# Designing a minibinder against Clostridium Hpr

The target is the HTH-type transcriptional regulator Hpr from Clostridium.

Target sequence: MHKDGVRIARLLASVNKTIHKNMGGMLNDFGFTVPQMMVIGTLLSQDKKMKISELSKAMQLSNSTMSAMLNGLEKRKVIKREKSDKDRRVTYIELEDEYKEIAEQINKKVEDYLESIIKKASYEKVQLIINGLENMQELLDAHNESDNT

Starting binder: SMFLLIGLQFALEQGNDKAFEILSYMSIIILNTKNPEKKERRQRVFIRFVLFLDKGKDADDFDFSEFFKN

Predicted complex (target, then binder):
Amino acid sequence: MHKDGVRIARLLASVNKTIHKNMGGMLNDFGFTVPQMMVIGTLLSQDKKMKISELSKAMQLSNSTMSAMLNGLEKRKVIKREKSDKDRRVTYIELEDEYKEIAEQINKKVEDYLESIIKKASYEKVQLIINGLENMQELLDAHNESDNT
Amino acid sequence: SMFLLIGLQFALEQGNDKAFEILSYMSIIILNTKNPEKKERRQRVFIRFVLFLDKGKDADDFDFSEFFKN
Repeated sequence: MHKDGVRIARLLASVNKTIHKNMGGMLNDFGFTVPQMMVIGTLLSQDKKMKISELSKAMQLSNSTMSAMLNGLEKRKVIKREKSDKDRRVTYIELEDEYKEIAEQINKKVEDYLESIIKKASYEKVQLIINGLENMQELLDAHNESDNT
Repeated sequence: SMFLLIGLQFALEQGNDKAFEILSYMSIIILNTKNPEKKERRQRVFIRFVLFLDKGKDADDFDFSEFFKN
């Protein structure tokens, strides 16, 4: 158990690192700062607009620092702002439409890379990999079931 | 979950193997967190850790206690 858990954790990190390394630089194409990329990533994870106050809290940035950063994103037409109809002190931000599909494009890139890798492997080897990953997910799900109740 | 990929890519570009390993573990935990409030808390800690690293600070100096609260 002790050595196997460590070995599994290291393998997951190593496999993940190799995949990201070979997919390369897609996220850097637009010259965004790391805080700006975190805003974009957070908005992509949501299916709704977000309050600026929520982002400031999550990132531990002052409202003035956040506003200045968001001005840069808005000027580049990455985000749009909407003031609340009910409270003009509340401002929402949302990704512009052309940036909403970035997550799907990245997923497709991962899928295409993995297909290129397994194309050279035997059917039996691919099934061993899939079965191992499925077994791991089942163990994680069983643990979470006891935790979520 | 796109911020998870962004954080991992950032650590990779810095050549920060330790940070990449930590962010990989955090990503797996976040993705398998079912409780919405706990998941949101863990997501916030992930974002703060990436920003902490972006300031040039050492991963060993970051306080992960909020990530592991039940």

Every structure here is modelled, and every verdict on binding is a prediction, not a measurement.

## I6T and R44T

Is the predicted effect of I6T with R44T positive, negative or null? Strongly negative. In the starting binder, Ile6 packs against the target's Leu27, Met37 and Met38, and Arg44 against its Ala58. The variant has no reliable pose. Smaller, more polar threonine probably suits that greasy patch poorly, though either mutation could be responsible.

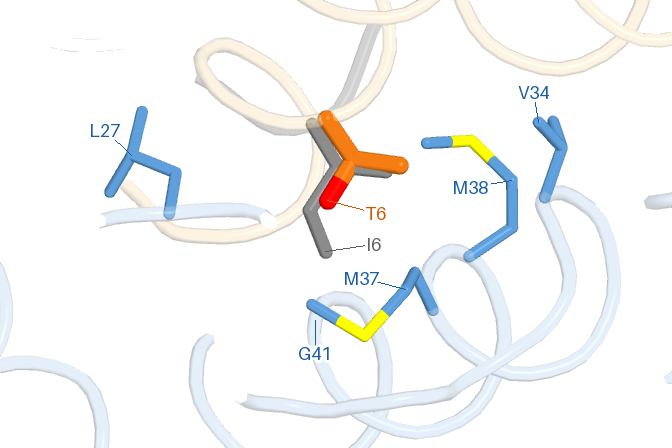
I6T, old side chain gray and new orange, with target Leu27, Met37 and Met38 in blue. In every panel, a dashed line is a polar contact in that particular model; a bond that most other predictions lack is treated as absent in the text.

## M2S, F20D and D54M

With M2S, F20D and D54M, would the modelled binder hold on more firmly? No, far less firmly, and it finds no dependable position. The incumbent's Met2 nestles among target Gly41, Leu44, Ala103 and Ile106, Phe20 lies against target Asn16, Lys17 and His20, and Asp54 touches target Val34. Losing two large hydrophobic side chains is a plausible cause.

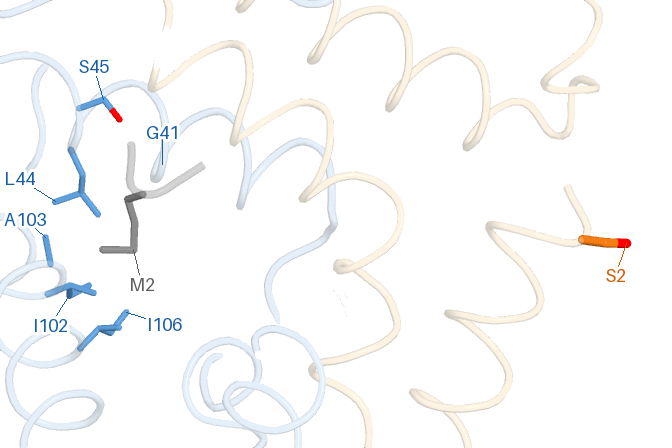
M2S, laid onto the earlier design's pose, near target Leu44, Ala103 and Ile106.

## L5F

Is L5F favourable or unfavourable for predicted binding? Favourable. Leu5 touches only the target's His20, whereas phenylalanine also reaches its Met23 and Ile106, apparently filling spare hydrophobic space. The binder's Gln9 gains hydrogen bonds to His20 too, although its Arg44 comes near the like charge of target Lys57. This variant becomes the incumbent.

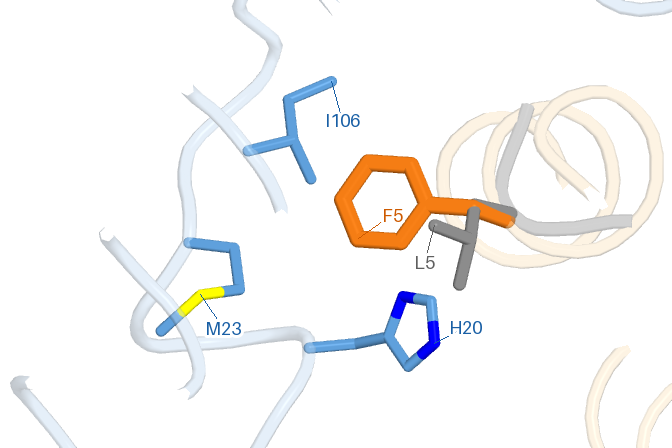
L5F with target His20, Met23 and Ile106.

## F10W, L12A and N35D

What are F10W, L12A and N35D likely to do to binding? Likely nothing, so the incumbent stays. Trp10 rests on target Val34, as phenylalanine does. Ala12 keeps target His20 and Lys21 but falls short of Lys17, and binder position 35 makes no lasting contact either way. Small gains and losses may cancel.

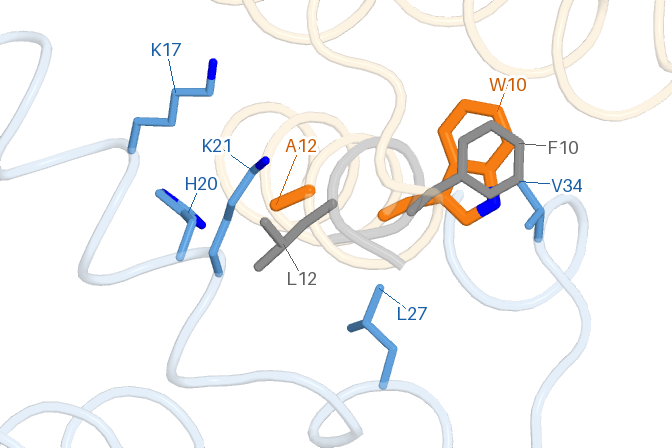
L12A and F10W with target Lys17, His20, Lys21 and Val34.

## M2L, Y25F and R48I

Can we order M2L, Y25F and R48I without expecting to lose binding? No, predicted binding drops. Leu2 keeps target Gly41 and Leu44 but loses Ala103, Ile106 and the backbone hydrogen bond to Ser45. Phe25 and Ile48 preserve contact with target Ala9 and Gln60, respectively, which suggests that methionine's long, flexible reach is what is missed.

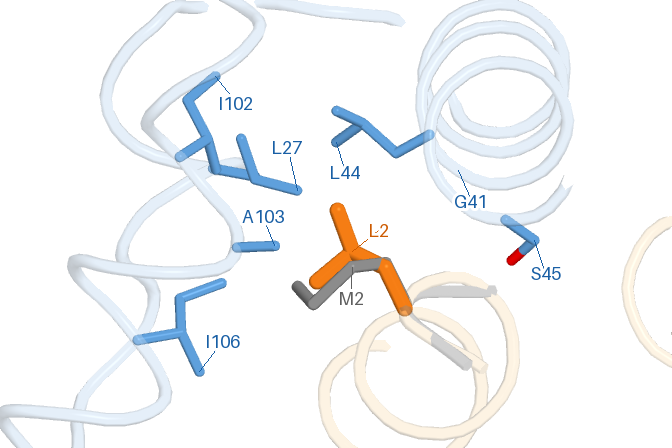
M2L with target Gly41, Leu44, Ala103 and Ile106.

## I6P, E21L and D54E

True or false: the I6P, E21L, D54E variant is predicted to bind less tightly than the incumbent? True, by a wide margin, with no trustworthy pose. Proline replaces the isoleucine lying on target Leu27 and Met37, and probably distorts the binder's first helix. Glu21 only grazes target Ala13 and Asp54 touches Val34, but neither replacement can be cleared of blame.

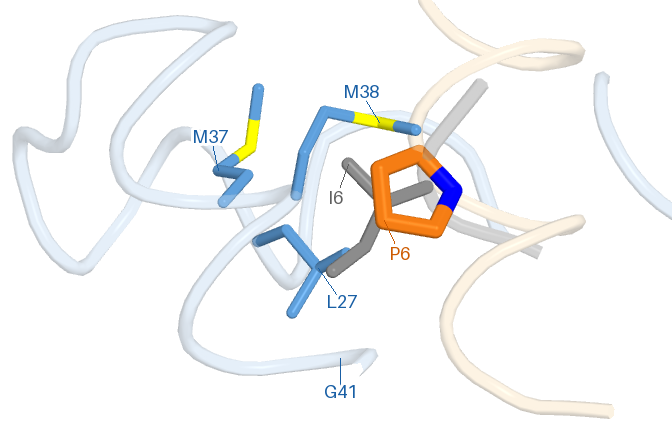
I6P with target Leu27, Met37 and Met38.

## F5A, K34Q and N70E

Is the computed effect of F5A, K34Q and N70E positive, negative or null? Negative. Ala5 trades target His20, Met23 and Ile106 for Met26, and the binder's Gln9 and Phe20 each lose a contact with His20. Gln34 settles against target Asn144, previously only brushed, while Glu70 stays uninvolved. Losing the ring seems the likeliest cause.

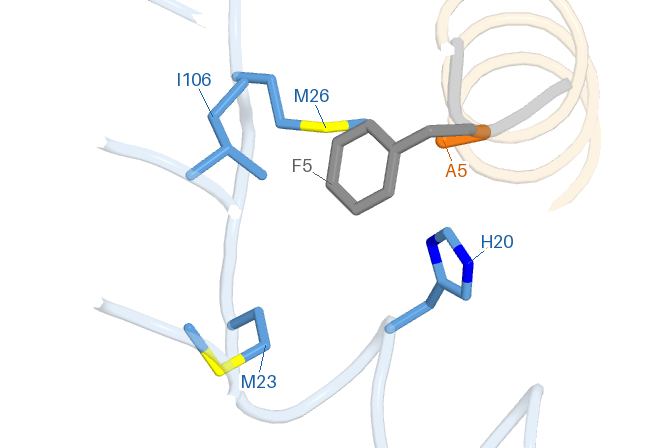
F5A with target His20, Met23, Met26 and Ile106.

## S24N

Would S24N give a firmer predicted grip? No, about as firm as before, and the incumbent stays. Asparagine hydrogen-bonds to target Asn16 just as serine does, while giving up contact with Ala13. Either small polar side chain seems adequate.

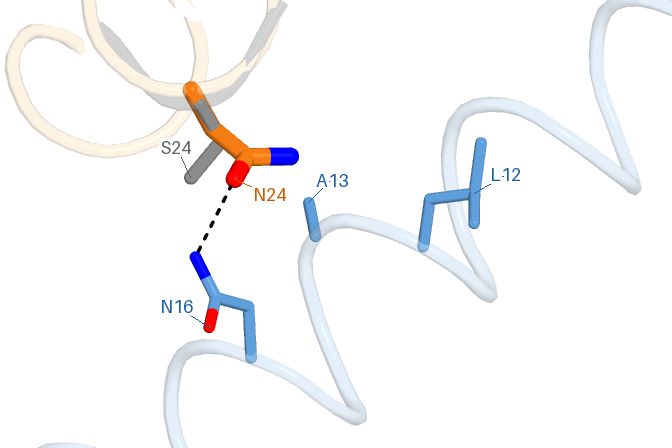
S24N with target Ala13 and Asn16.

## E13D, F46R and L51E

Are E13D, F46R and L51E favourable or unfavourable in the model? Very unfavourable, leaving the binder's placement uncertain. Glu13, hydrogen-bonded to target Asn28, is shortened, and a charge replaces Leu51 against the target's nonpolar Val34 and Pro35. Phe46 makes no persistent target contact but may support the binder's fold. Any of these could matter.

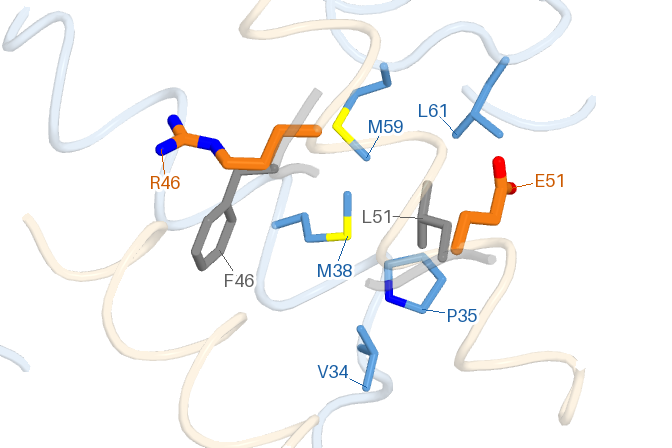
L51E and F46R with target Val34, Pro35 and Met38.

## L8R and F10W

What are L8R and F10W likely to do to binding? Likely enhance it. Arg8 keeps leucine's packing against target His20 and adds a hydrogen bond, while the broader Trp10 covers target Met37 as well as Val34. The binder's Gln9 gains target Gly24 and Leu27, and Phe5 exchanges Met23 for Val110. Neither mutation is tested alone, so both share the credit in the new incumbent.

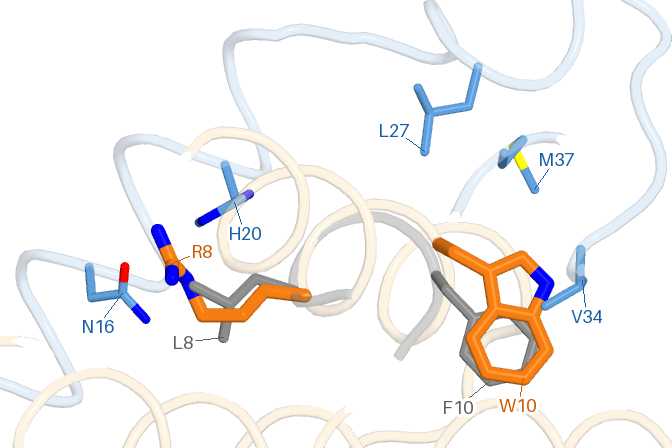
L8R and F10W with target His20, Val34 and Met37.

## F20E and K34R

Can we order F20E with K34R and expect binding to hold? No, predicted binding falls steeply, and no convincing pose remains. The incumbent's Lys34 forms a salt bridge with target Asp141, which arginine could in principle preserve. Suspicion therefore falls on replacing Phe20: glutamate, like aspartate earlier, offers no ring to lay against target Asn16, Lys17 and His20.

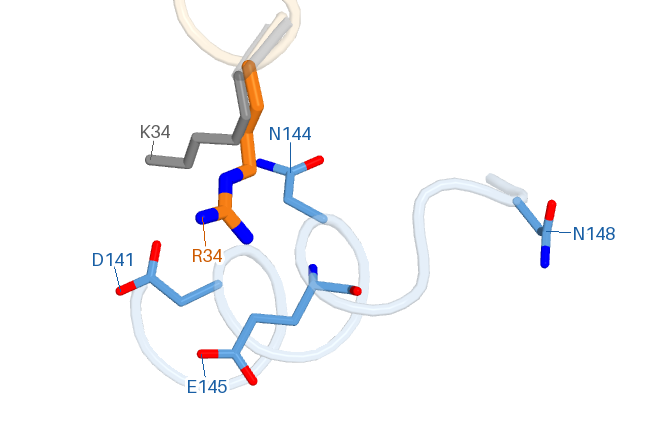
K34R with target Asp141 and Asn144.

## R8K, W10F and R48Q

True or false: R8K, W10F and R48Q together loosen predicted binding? True. Lys8 touches target His20 without hydrogen-bonding, Phe10 no longer reaches target Met37, and Gln48 meets target Gln60 without arginine's hydrogen bond. Each substitution looks mild, yet each gives something up, and the losses probably accumulate.

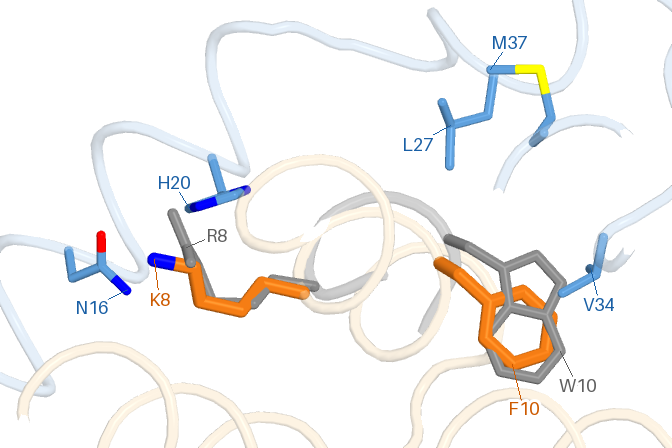
W10F and R8K with target His20, Val34 and Met37.

## F5V, R8L and D54Q

Is the modelled effect of F5V, R8L and D54Q positive, negative or null? Strongly negative. Val5 keeps target His20 and picks up Met26, but loses Ile106 and Val110. Leu8 cannot hydrogen-bond to His20, and the binder's Gln9 loses target Gly24 and Leu27. Gln54 still touches target Val34, so the damage probably lies along the binder's first helix.

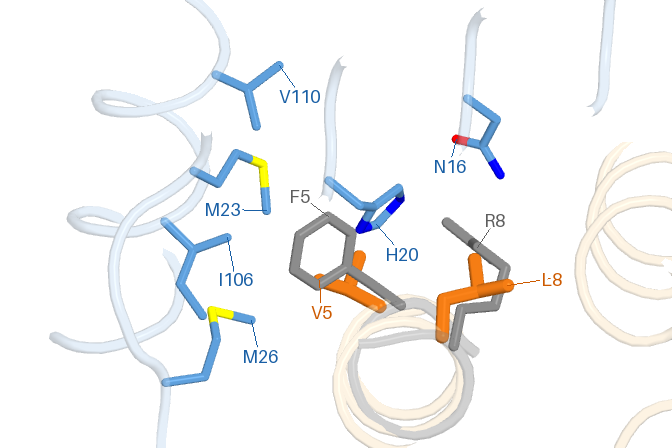
F5V and R8L with target His20, Met26, Ile106 and Val110.

## S1P, S24N and D58S

Would the binder be expected to hold more firmly with S1P, S24N and D58S? Yes, and this variant becomes the incumbent. Asn24 adds packing to the hydrogen bond with target Asn16, and neighbouring Tyr25 now touches target Ala9 and bonds to its backbone. Pro1, like serine, only skims target Ser45, and position 58 stays out of contact. Since S24N alone looked neutral earlier, the source of the gain is uncertain.

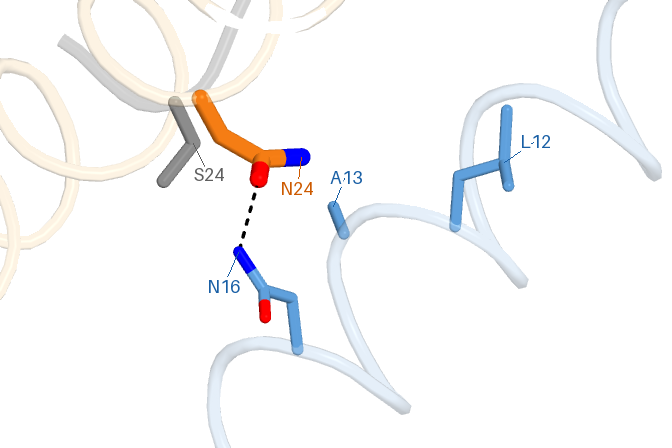
S24N with target Leu12, Ala13 and Asn16.

## Y25L

Is Y25L favourable or unfavourable for computed binding? Neither; it looks neutral, and the incumbent stays. Leucine loses both the packing and the hydrogen bond that tyrosine makes with target Ala9, so these contacts apparently contribute little.

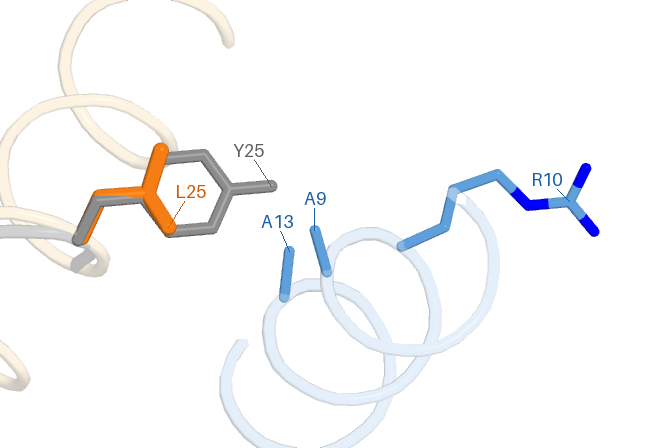
Y25L with target Ala9, Arg10 and Ala13.

## Y25L, R48E and A59S

What are Y25L, R48E and A59S likely to do to binding? Likely nothing, leaving the incumbent in place. Leu25 again lets go of target Ala9, and Ser59, like alanine, stays uninvolved. Glu48 hydrogen-bonds to target Gln60 despite the reversed charge, as an amide partner allows. A new salt bridge from binder Glu21 to target Lys17 brings no net gain.

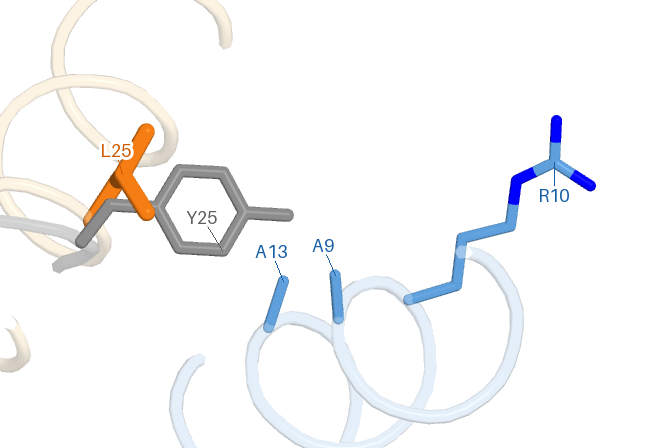
Y25L beside target Ala9, Arg10 and Ala13.

## G7A, R8E and V50L

Can we order G7A, R8E and V50L without expecting to lose binding? No, predicted binding drops. Ala7, like glycine, scarcely meets target Met38. Glu8 hydrogen-bonds to target Asn16 as well as His20, and Leu50 adds target Val34 to Met38. These contacts do not explain the decline, though the binder's Gln9 and Glu13 lose some hold on the target stretch from Gly25 to Leu27.

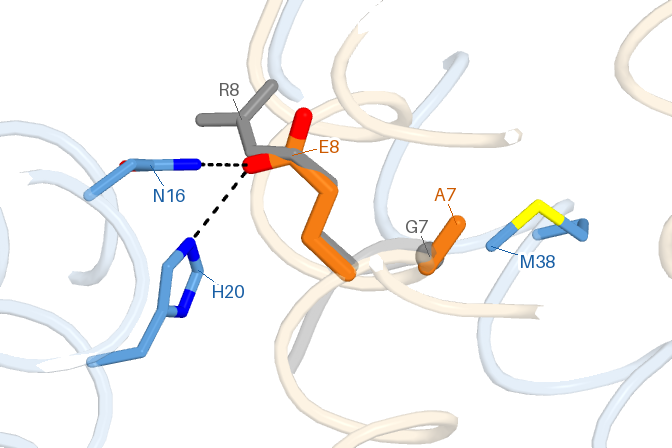
R8E and G7A with target Asn16, His20 and Met38.

## Q9T

True or false: the Q9T variant is predicted to bind less tightly than the incumbent? True, far less tightly. Threonine still hydrogen-bonds to target His20 and touches Leu27, but loses glutamine's bonds to the backbone of His20 and Gly24. The binder's Arg8 also loses its hydrogen bond to His20, and Glu13 its bond to the backbone of target Met26. Glutamine's length and amide appear to organise this network.

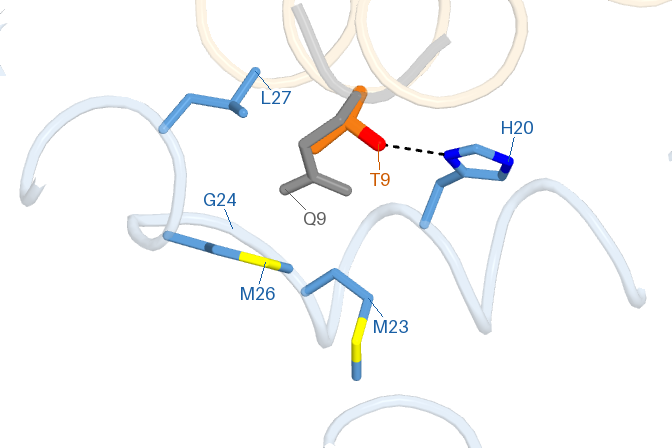
Q9T with target His20, Gly24, Met26 and Leu27.

## What Hpr wants from a binder

The best design carries S1P, L5F, L8R, F10W, S24N and D58S, and is predicted to bind far better than the start.

Final binder: PMFLFIGRQWALEQGNDKAFEILNYMSIIILNTKNPEKKERRQRVFIRFVLFLDKGKSADDFDFSEFFKN

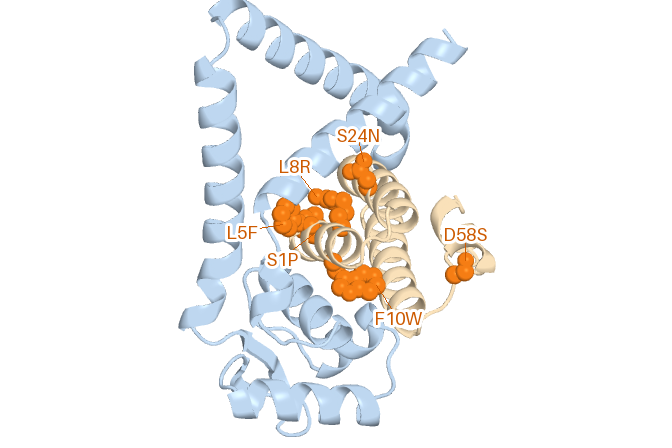
The final complex, target pale blue and binder pale orange, with side chains that differ from the start as orange spheres.

The predictions favour a first helix rich in large hydrophobic side chains: Met2 reaching target Ala103 and Ile106, Phe5 spanning His20, Ile106 and Val110, Ile6 on Leu27, Met37 and Met38, and Trp10 over Val34 and Met37. Around target His20, they favour the long polar side chains of binder Arg8 and Gln9. Single mutations support Phe5 and Gln9, while the rest are inferred from combinations.

On the other helices, the models favour keeping binder Phe20 aromatic and Leu51 hydrophobic. Position 24 accepts serine or asparagine, position 25 tolerates leucine, and position 48 keeps its hydrogen bond with either charge. The predictions argue against shrinking binder positions 2, 5, 6 or 9, putting proline inside the first helix, and placing acids at 20 or 51.